The target is a beta-lactamase-inhibitor-like, PepSY-like protein from Cohaesibacter.

Target sequence, possibly a single domain of the protein: MSMKRNNKITLCLSGACFALATFAAQAMTQDEAISAATEKLKLTDVSLDYRDSYGQNIRAALPDGTWVEVHLDRDGQINEIEGHRKRGFSEQSVRMLIPAEILQNPSYPSEAHFQKLDFKDGYKVEIEGYGPNSREFKAEFRHDGKLLELKKEK

Starting minibinder sequence: MNMTAEEIAAEAFRIMAEHAAPLDSLVRVFERRLRENGLDPDSPESQRVEAELAREYAEYLRRQ

Folding the sequences together gives this model.
Amino acid sequence: MSMKRNNKITLCLSGACFALATFAAQAMTQDEAISAATEKLKLTDVSLDYRDSYGQNIRAALPDGTWVEVHLDRDGQINEIEGHRKRGFSEQSVRMLIPAEILQNPSYPSEAHFQKLDFKDGYKVEIEGYGPNSREFKAEFRHDGKLLELKKEK
Amino acid sequence: MNMTAEEIAAEAFRIMAEHAAPLDSLVRVFERRLRENGLDPDSPESQRVEAELAREYAEYLRRQ
Repeated sequence: MSMKRNNKITLCLSGACFALATFAAQAMTQDEAISAATEKLKLTDVSLDYRDSYGQNIRAALPDGTWVEVHLDRDGQINEIEGHRKRGFSEQSVRMLIPAEILQNPSYPSEAHFQKLDFKDGYKVEIEGYGPNSREFKAEFRHDGKLLELKKEK
Repeated sequence: MNMTAEEIAAEAFRIMAEHAAPLDSLVRVFERRLRENGLDPDSPESQRVEAELAREYAEYLRRQ
């Protein structure tokens, strides 16, 4: 349930009417969202890139020095990570973001290099990357771990 | 050609149901698609459509 539509809920307590108030929308501020993503991914050299109707894009370095673009949605959640260069970024660098159900799928491309990791507003995870033999792949997992698609470069 | 809010809601419902998606994903997808079609998610019409969509989907989830 999205709480931002219900942030004007007013409660009246017995014996005294305290407006327990219209809860302020719980959307993170831009700075809070950036700080949370930075802490979670241990980012350095963070800079603002662009803002669009979907949220805020930032550029940053992962702990191993790899440059990435991170898209934060309007709720402040990490929605997409994309490699800045063709080598991409290691799966290990973003593994903490992957739902456990997906990590347990035998088809999950562990220890690969990802070019793009997209959480699709929470209903599935799309991964584009390179396997151990440098061949391109695209994988899609439903949010609960089911493999939806796995394509390997021909 | 731009989709109406009702058309967007029907599409969002179908996709989310297909993926057994949580309600929060439905709302995010709906609002994203509204913006892609030049519609304001905060408008009274969009809010009315969203409320109806969320109610229908919550009922669908209860029946699963």

Every structure and binding outcome here comes from a model, and none is measured.

If you make Glu50Gln in the starting binder, predicted binding to the target goes up. Position 50 sits in helix 3, and neither side chain keeps a steady hold on the target. The edit removes a negative charge with little change in shape, but the contacts do not explain the gain. This mutant becomes the reference, the best design so far, on which further edits are made.

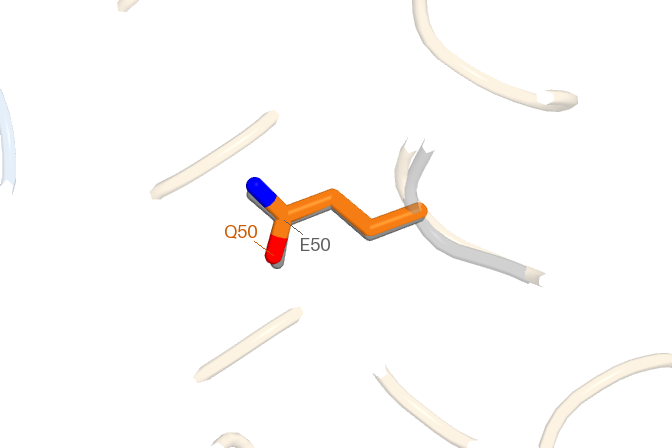
Glu50Gln, with the old side chain in gray and the new in orange; target residues, blue in other close-ups, are too distant to appear. Each close-up shows one of several predicted models, with close polar atoms joined by dashes; only those that persist from model to model count as bonds in the text.

Arg28His, when placed in the reference, shifts modelled binding sharply downward. In helix 2, Arg28 forms a salt bridge with target Asp75 and rests against target Asp121. With histidine, the binder has no reliable placement. The shorter, mostly neutral side chain probably suits this acidic patch less well, and Arg28 stays.

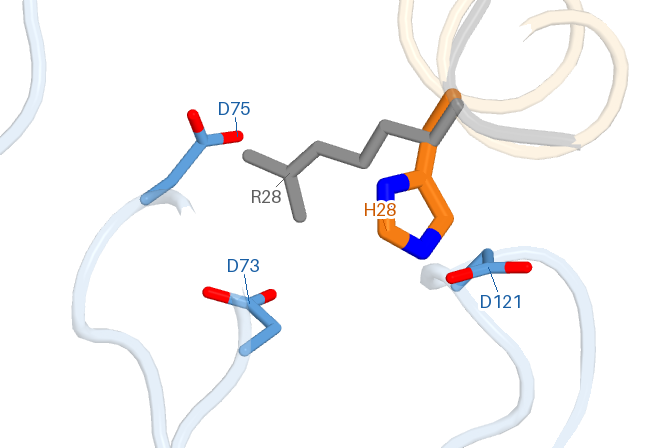
Arg28His, overlaid on the reference pose beside target Asp73, Asp75 and Asp121.

The predicted effect of His19Tyr/Ala20Arg on binding, judged against the reference, is an improvement. In helix 1, His19 lies against target Tyr123 and Arg142, whereas Tyr19 covers target Tyr123, Lys124 and Leu148. In the following loop, Arg20 keeps alanine's backbone hydrogen bond to target His143 and adds packing against target Arg142, despite their like charges. Binder Ile15 loses touch with target Tyr123. Broader packing may explain the gain, though neither edit can be credited alone. Both enter the reference.

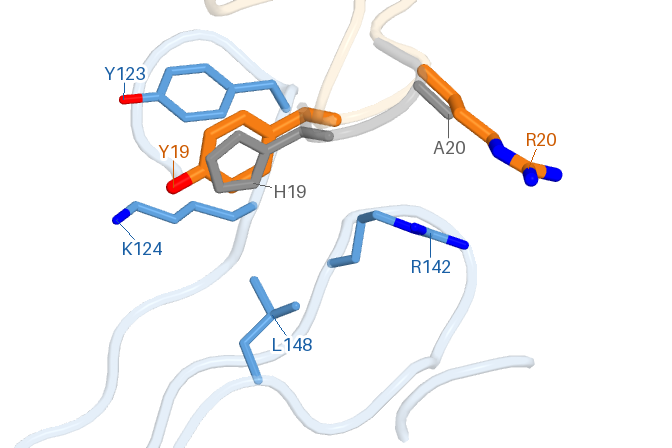
His19Tyr/Ala20Arg with target Tyr123, Lys124, Arg142 and Leu148.

If you make Ser25Thr in the reference, computed binding drops steeply. Ser25, in helix 2, hydrogen-bonds to the backbone of target Asp121, Gly122 and Tyr123, and nestles against that tyrosine. The mutant yields no dependable complex. Threonine retains a hydroxyl, so the likely trouble is its extra methyl group crowding the target loop. Ser25 is kept.

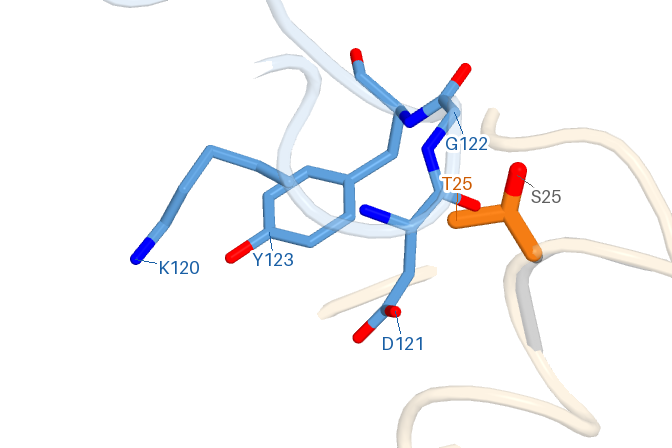
Ser25Thr, overlaid on the reference pose beside target Lys120, Asp121, Gly122 and Tyr123.

Met16Trp/Tyr19Arg, when placed in the reference, shifts predicted binding very unfavorably. Both original helix 1 residues press against target Tyr123, and the mutant's position on the target is uncertain. Tryptophan may be too bulky, or arginine may be repelled near target Lys124, but the two effects cannot be separated. Neither edit is retained.

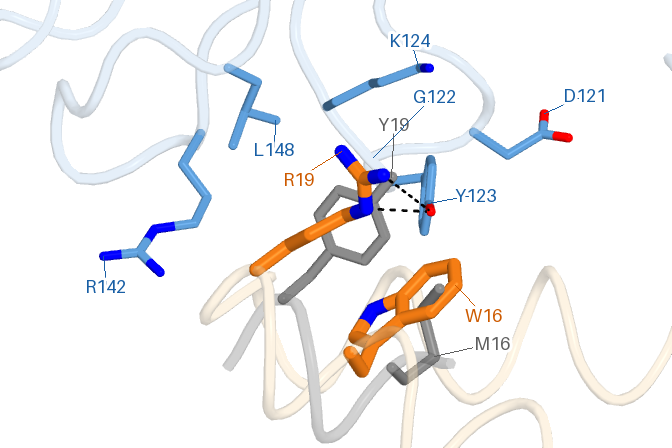
Met16Trp/Tyr19Arg among target residues including Tyr123, Lys124, Arg142 and Leu148.

The effect of Val29Asn on modelled binding, judged against the reference, is a large reduction. Val29, in helix 2, fits against target Asp121 and Tyr123, while the asparagine mutant finds no convincing fit. Burying a polar amide without suitable hydrogen-bond partners is costly, which may be why the small hydrophobic valine fares better. Val29 remains.

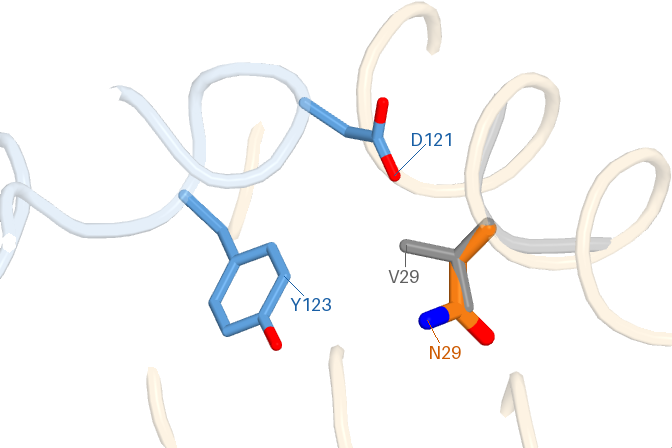
Val29Asn, overlaid on the reference pose beside target Asp121 and Tyr123.

If you make Arg32Tyr in the reference, binding is predicted to go far down. From helix 2, Arg32 lies along target Tyr54 and forms a salt bridge with target Asp121. The mutant cannot be placed with confidence. Tyrosine could in principle pack against another ring, but it cannot supply the positive charge that this site seems to need. The edit is dropped.

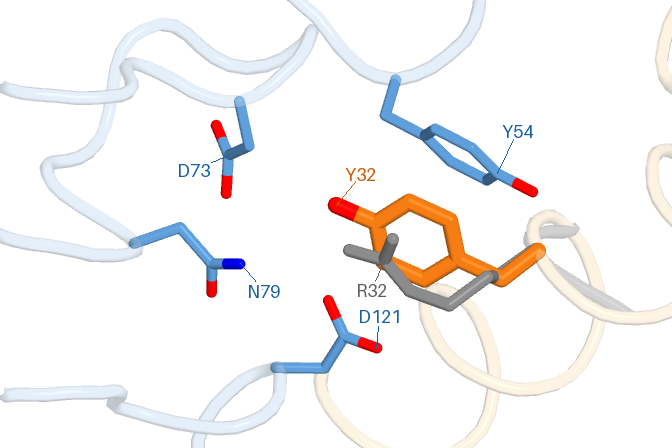
Arg32Tyr, overlaid on the reference pose beside target Tyr54, Asp73, Asn79 and Asp121.

Tyr19His/Val29Leu, introduced into the reference, moves computed binding strongly downward. Tyr19 and Val29 both touch target Tyr123, and no trustworthy arrangement emerges once they are replaced. Histidine at 19 is compatible with a defined interface in the starting binder, so some suspicion falls on leucine's extra bulk, although that edit is not tested alone. The reference is unchanged.

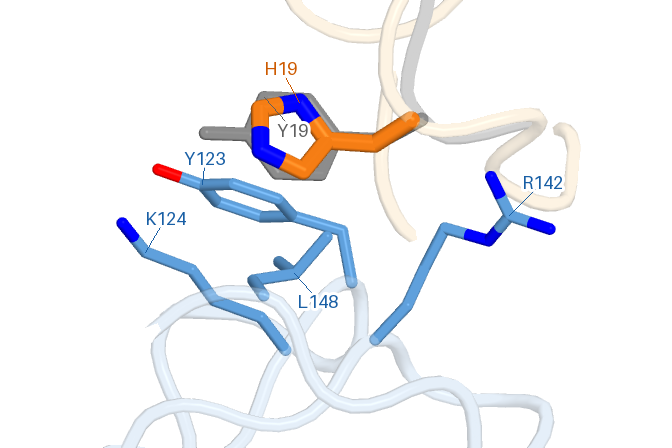
The Tyr19His edit with target Tyr123, Lys124, Arg142 and Leu148.

The expected effect of Ser25Ala on binding, judged against the reference, is about neutral. Alanine gives up serine's hydrogen bonds to the target backbone and sits against target Gly122 and Tyr123. The binder shifts, and its Arg28 trades the salt bridge with target Asp75 for a hydrogen bond to the backbone of target Asp121. Set beside the threonine result, this suggests that small size matters more than the hydroxyl. The reference keeps serine.

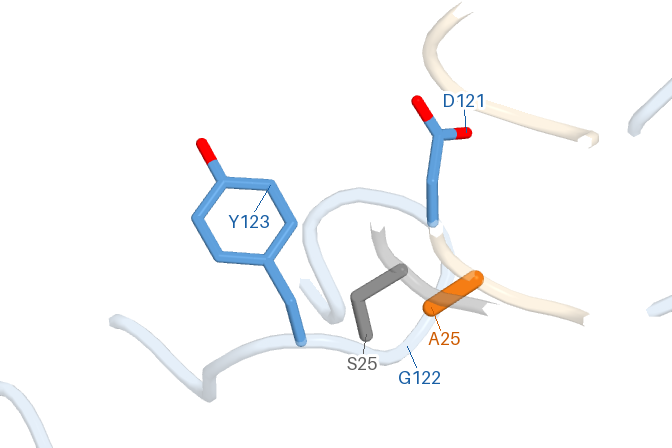
Ser25Ala with target Asp121, Gly122 and Tyr123.

If you make Arg20Gly in the reference, modelled binding falls a long way. The backbone hydrogen bond from this loop position to target His143 survives, but the packing against target Arg142 disappears. The binder repositions, and its Glu31 gains a salt bridge with target Lys4. Lost packing, a more flexible loop, or both could account for the fall. Arg20 stays.

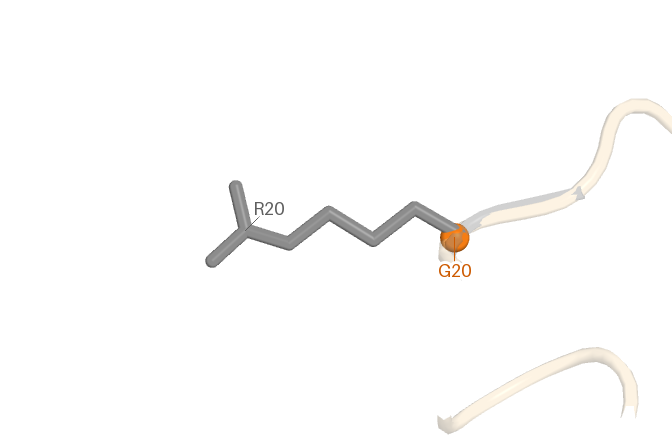
Arg20Gly, with the old binder overlaid on the new pose and no target residue near enough to draw.

Ser25Asn/Arg32Asn, when placed in the reference, greatly weakens predicted binding. These helix 2 edits replace the serine that meets the target backbone and the arginine that links target Tyr54 and Asp121, leaving the binding mode unresolved. Crowding at 25 and lost charge at 32 would each fit the earlier single edits, but their shares are unknown. Both are discarded.

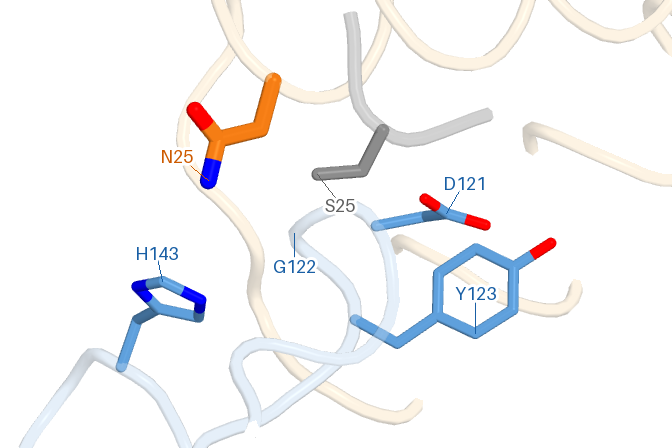
The Ser25Asn edit with target Asp121, Gly122, Tyr123 and His143.

The computed effect of Tyr19Ser/Arg32Tyr on binding, relative to the reference, is a severe reduction. The binder loses the ring that covers target Tyr123, Lys124 and Leu148, along with the charge that pairs with target Asp121, and no reliable complex results. Arg32Tyr is already very damaging alone, so this mutant says little about serine at 19. Neither edit goes forward.

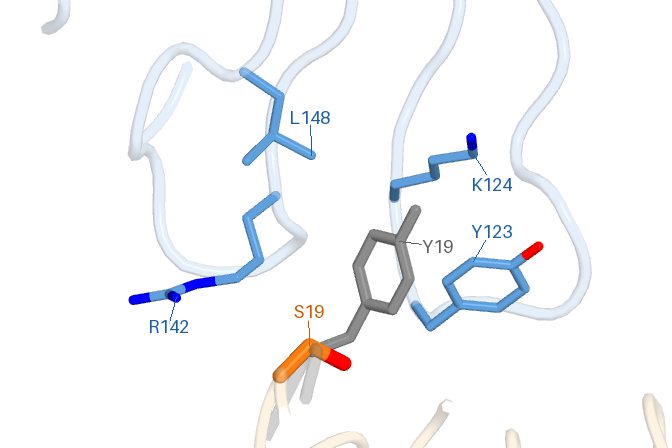
The Tyr19Ser edit, overlaid on the reference pose beside target Tyr123, Lys124, Arg142 and Leu148.

If you make Met16His/Tyr19Phe in the reference, expected binding goes down sharply. Both helix 1 positions normally lean on target Tyr123, but the mutant's contacts are too uncertain to read. Phenylalanine drops only a hydroxyl, whereas histidine replaces a flexible hydrophobic chain with a polar ring. That makes position 16 a plausible cause, though an unproven one. Met16 and Tyr19 remain.

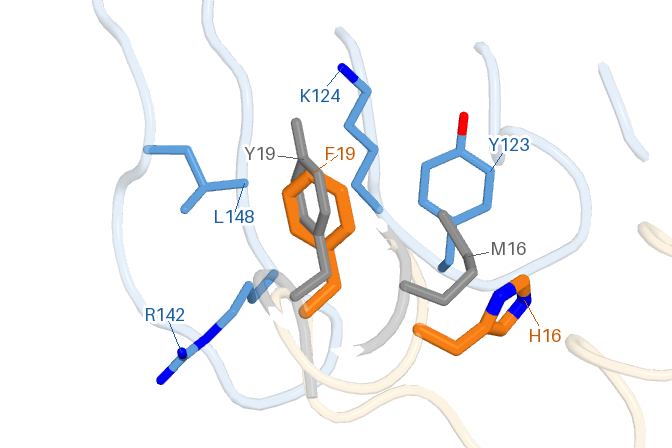
Met16His/Tyr19Phe with target Tyr123, Lys124, Arg142 and Leu148.

Arg35Tyr, when placed in the reference, favorably shifts predicted binding. In helix 2, Arg35 lies against target Arg74, bringing positive charges together. Tyr35 instead hydrogen-bonds to target Ser53 and packs against both it and target Tyr54. The binder also moves, and its loop residue Asp42 gains a salt bridge with target Arg74. Relieved repulsion and the new contacts probably both help. This mutant becomes the reference.

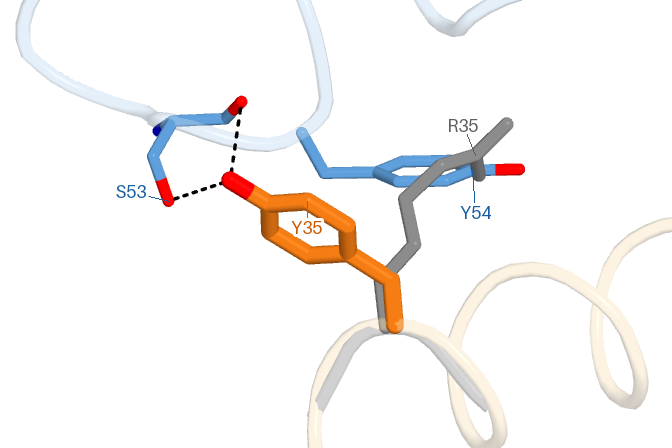
Arg35Tyr beside target Ser53 and Tyr54, with the old binder overlaid on the new pose.

The effect of Met16Phe on modelled binding, judged against the reference, is a large loss. Met16 reaches from helix 1 to target Tyr123, and with phenylalanine the binder has no well-defined seat. Every mutant with a ring at 16 fares poorly, and this one isolates the position, suggesting that the site needs methionine's slim, adaptable shape. Met16 is kept.

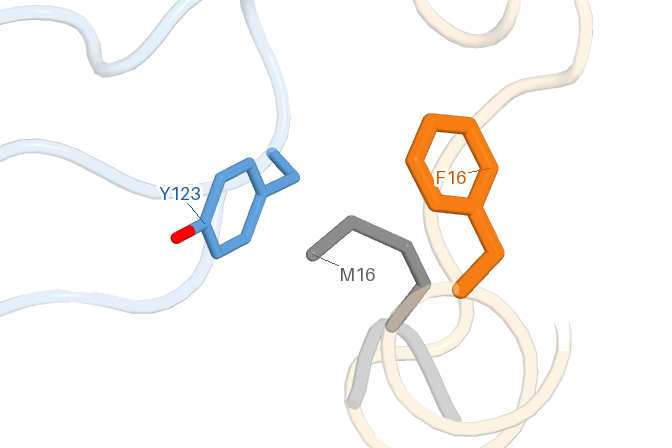
Met16Phe with target Tyr123.

If you make Ala21Gly in the reference, predicted binding roughly stays put. Either residue at this loop position only grazes target Tyr123 and His143, which may explain the tolerance. Elsewhere, binder Ile15 regains contact with target Tyr123, and binder Arg28 loses its salt bridge with target Asp75. With no clear gain, the reference retains Ala21.

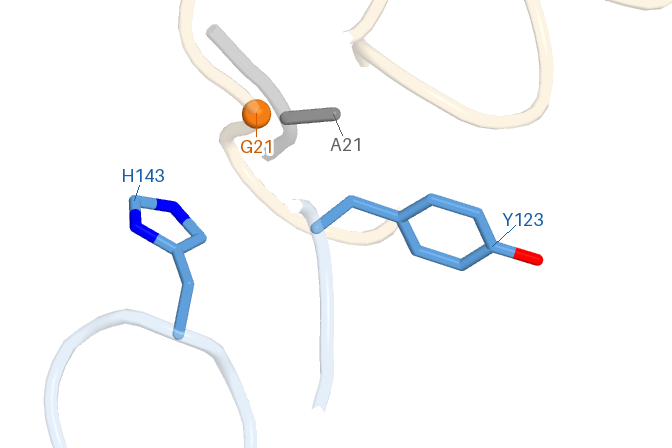
Ala21Gly with target Tyr123 and His143.

Arg28His, placed in a reference that now carries Tyr19, Arg20 and Tyr35, again shifts computed binding far downward. This time the contacts are readable: His28 touches target Asp75 and Asp121, with a hydrogen bond to Asp75 replacing arginine's salt bridge. As the binder shifts, its Arg20 stops packing against target Arg142 and its Tyr35 loses the hydrogen bond to target Ser53. Ser25Ala and Ala21Gly lose the same salt bridge at little cost, so the damage may come from a shorter side chain drawing the wider interface out of position. Arg28 stays.

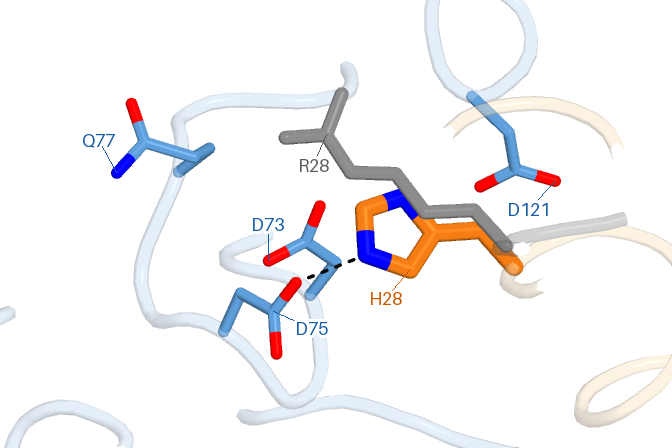
Arg28His with target Asp73, Asp75, Gln77 and Asp121.

The predicted effect of Tyr19Lys on binding, judged against the reference, is a steep reduction. Tyr19 offers a broad ring to target Tyr123, Lys124 and Leu148, and the lysine mutant settles into no credible orientation. Lysine probably covers that surface poorly while bringing positive charge near target Lys124 and Arg142. Tyr19 is retained.

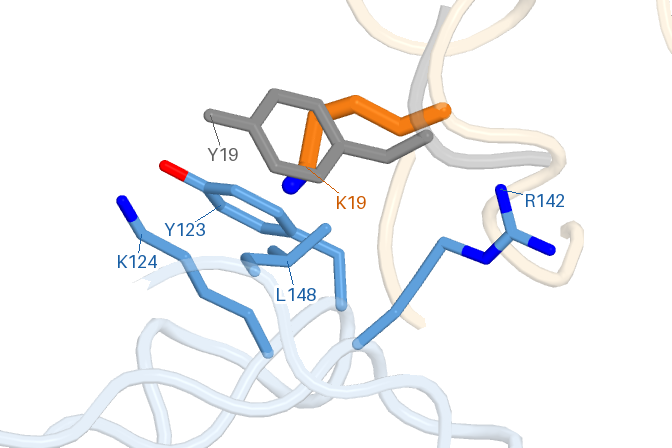
Tyr19Lys, overlaid on the reference pose beside target Tyr123, Lys124, Arg142 and Leu148.

The best design overall carries His19Tyr/Ala20Arg/Arg35Tyr/Glu50Gln. Its predicted binding is far better than the starting binder's, and its interface is modelled with confidence.

Final sequence: MNMTAEEIAAEAFRIMAEYRAPLDSLVRVFERRLYENGLDPDSPESQRVQAELAREYAEYLRRQ

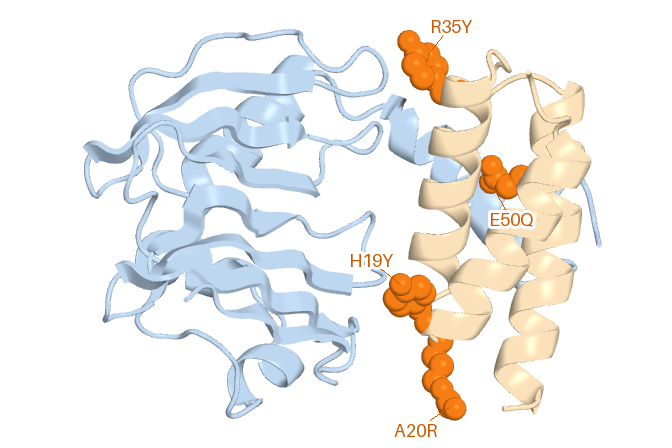
The final complex, with the target in pale blue, the binder in pale orange and the side chains that differ from the start as orange spheres.

The predictions favor a binder that fits closely around target Tyr123, using a flexible methionine at 16, tyrosine at 19, a small serine or alanine at 25 and a compact valine at 29. In the binder's loop, they prefer arginine to glycine at 20, where the side chain meets target Arg142 and the backbone bonds to target His143, which binder Pro22 also touches. Along helix 2, they favor long, positive arginines at 28 and 32, facing target Asp75 and Asp121. They also prefer a neutral tyrosine at 35 against target Ser53 and Tyr54, leaving target Arg74 to binder Pro41 and Asp42. Glutamine at binder position 50 helps for no visible reason.

The edits they disfavor are a ring at 16, lysine at 19, glycine at 20, extra bulk at 25, a polar amide at 29, histidine at 28 and tyrosine at 32. Like charges are best judged case by case: predicted binding improves when binder Arg35 gives way to tyrosine, yet the best design keeps Arg20 beside a target arginine.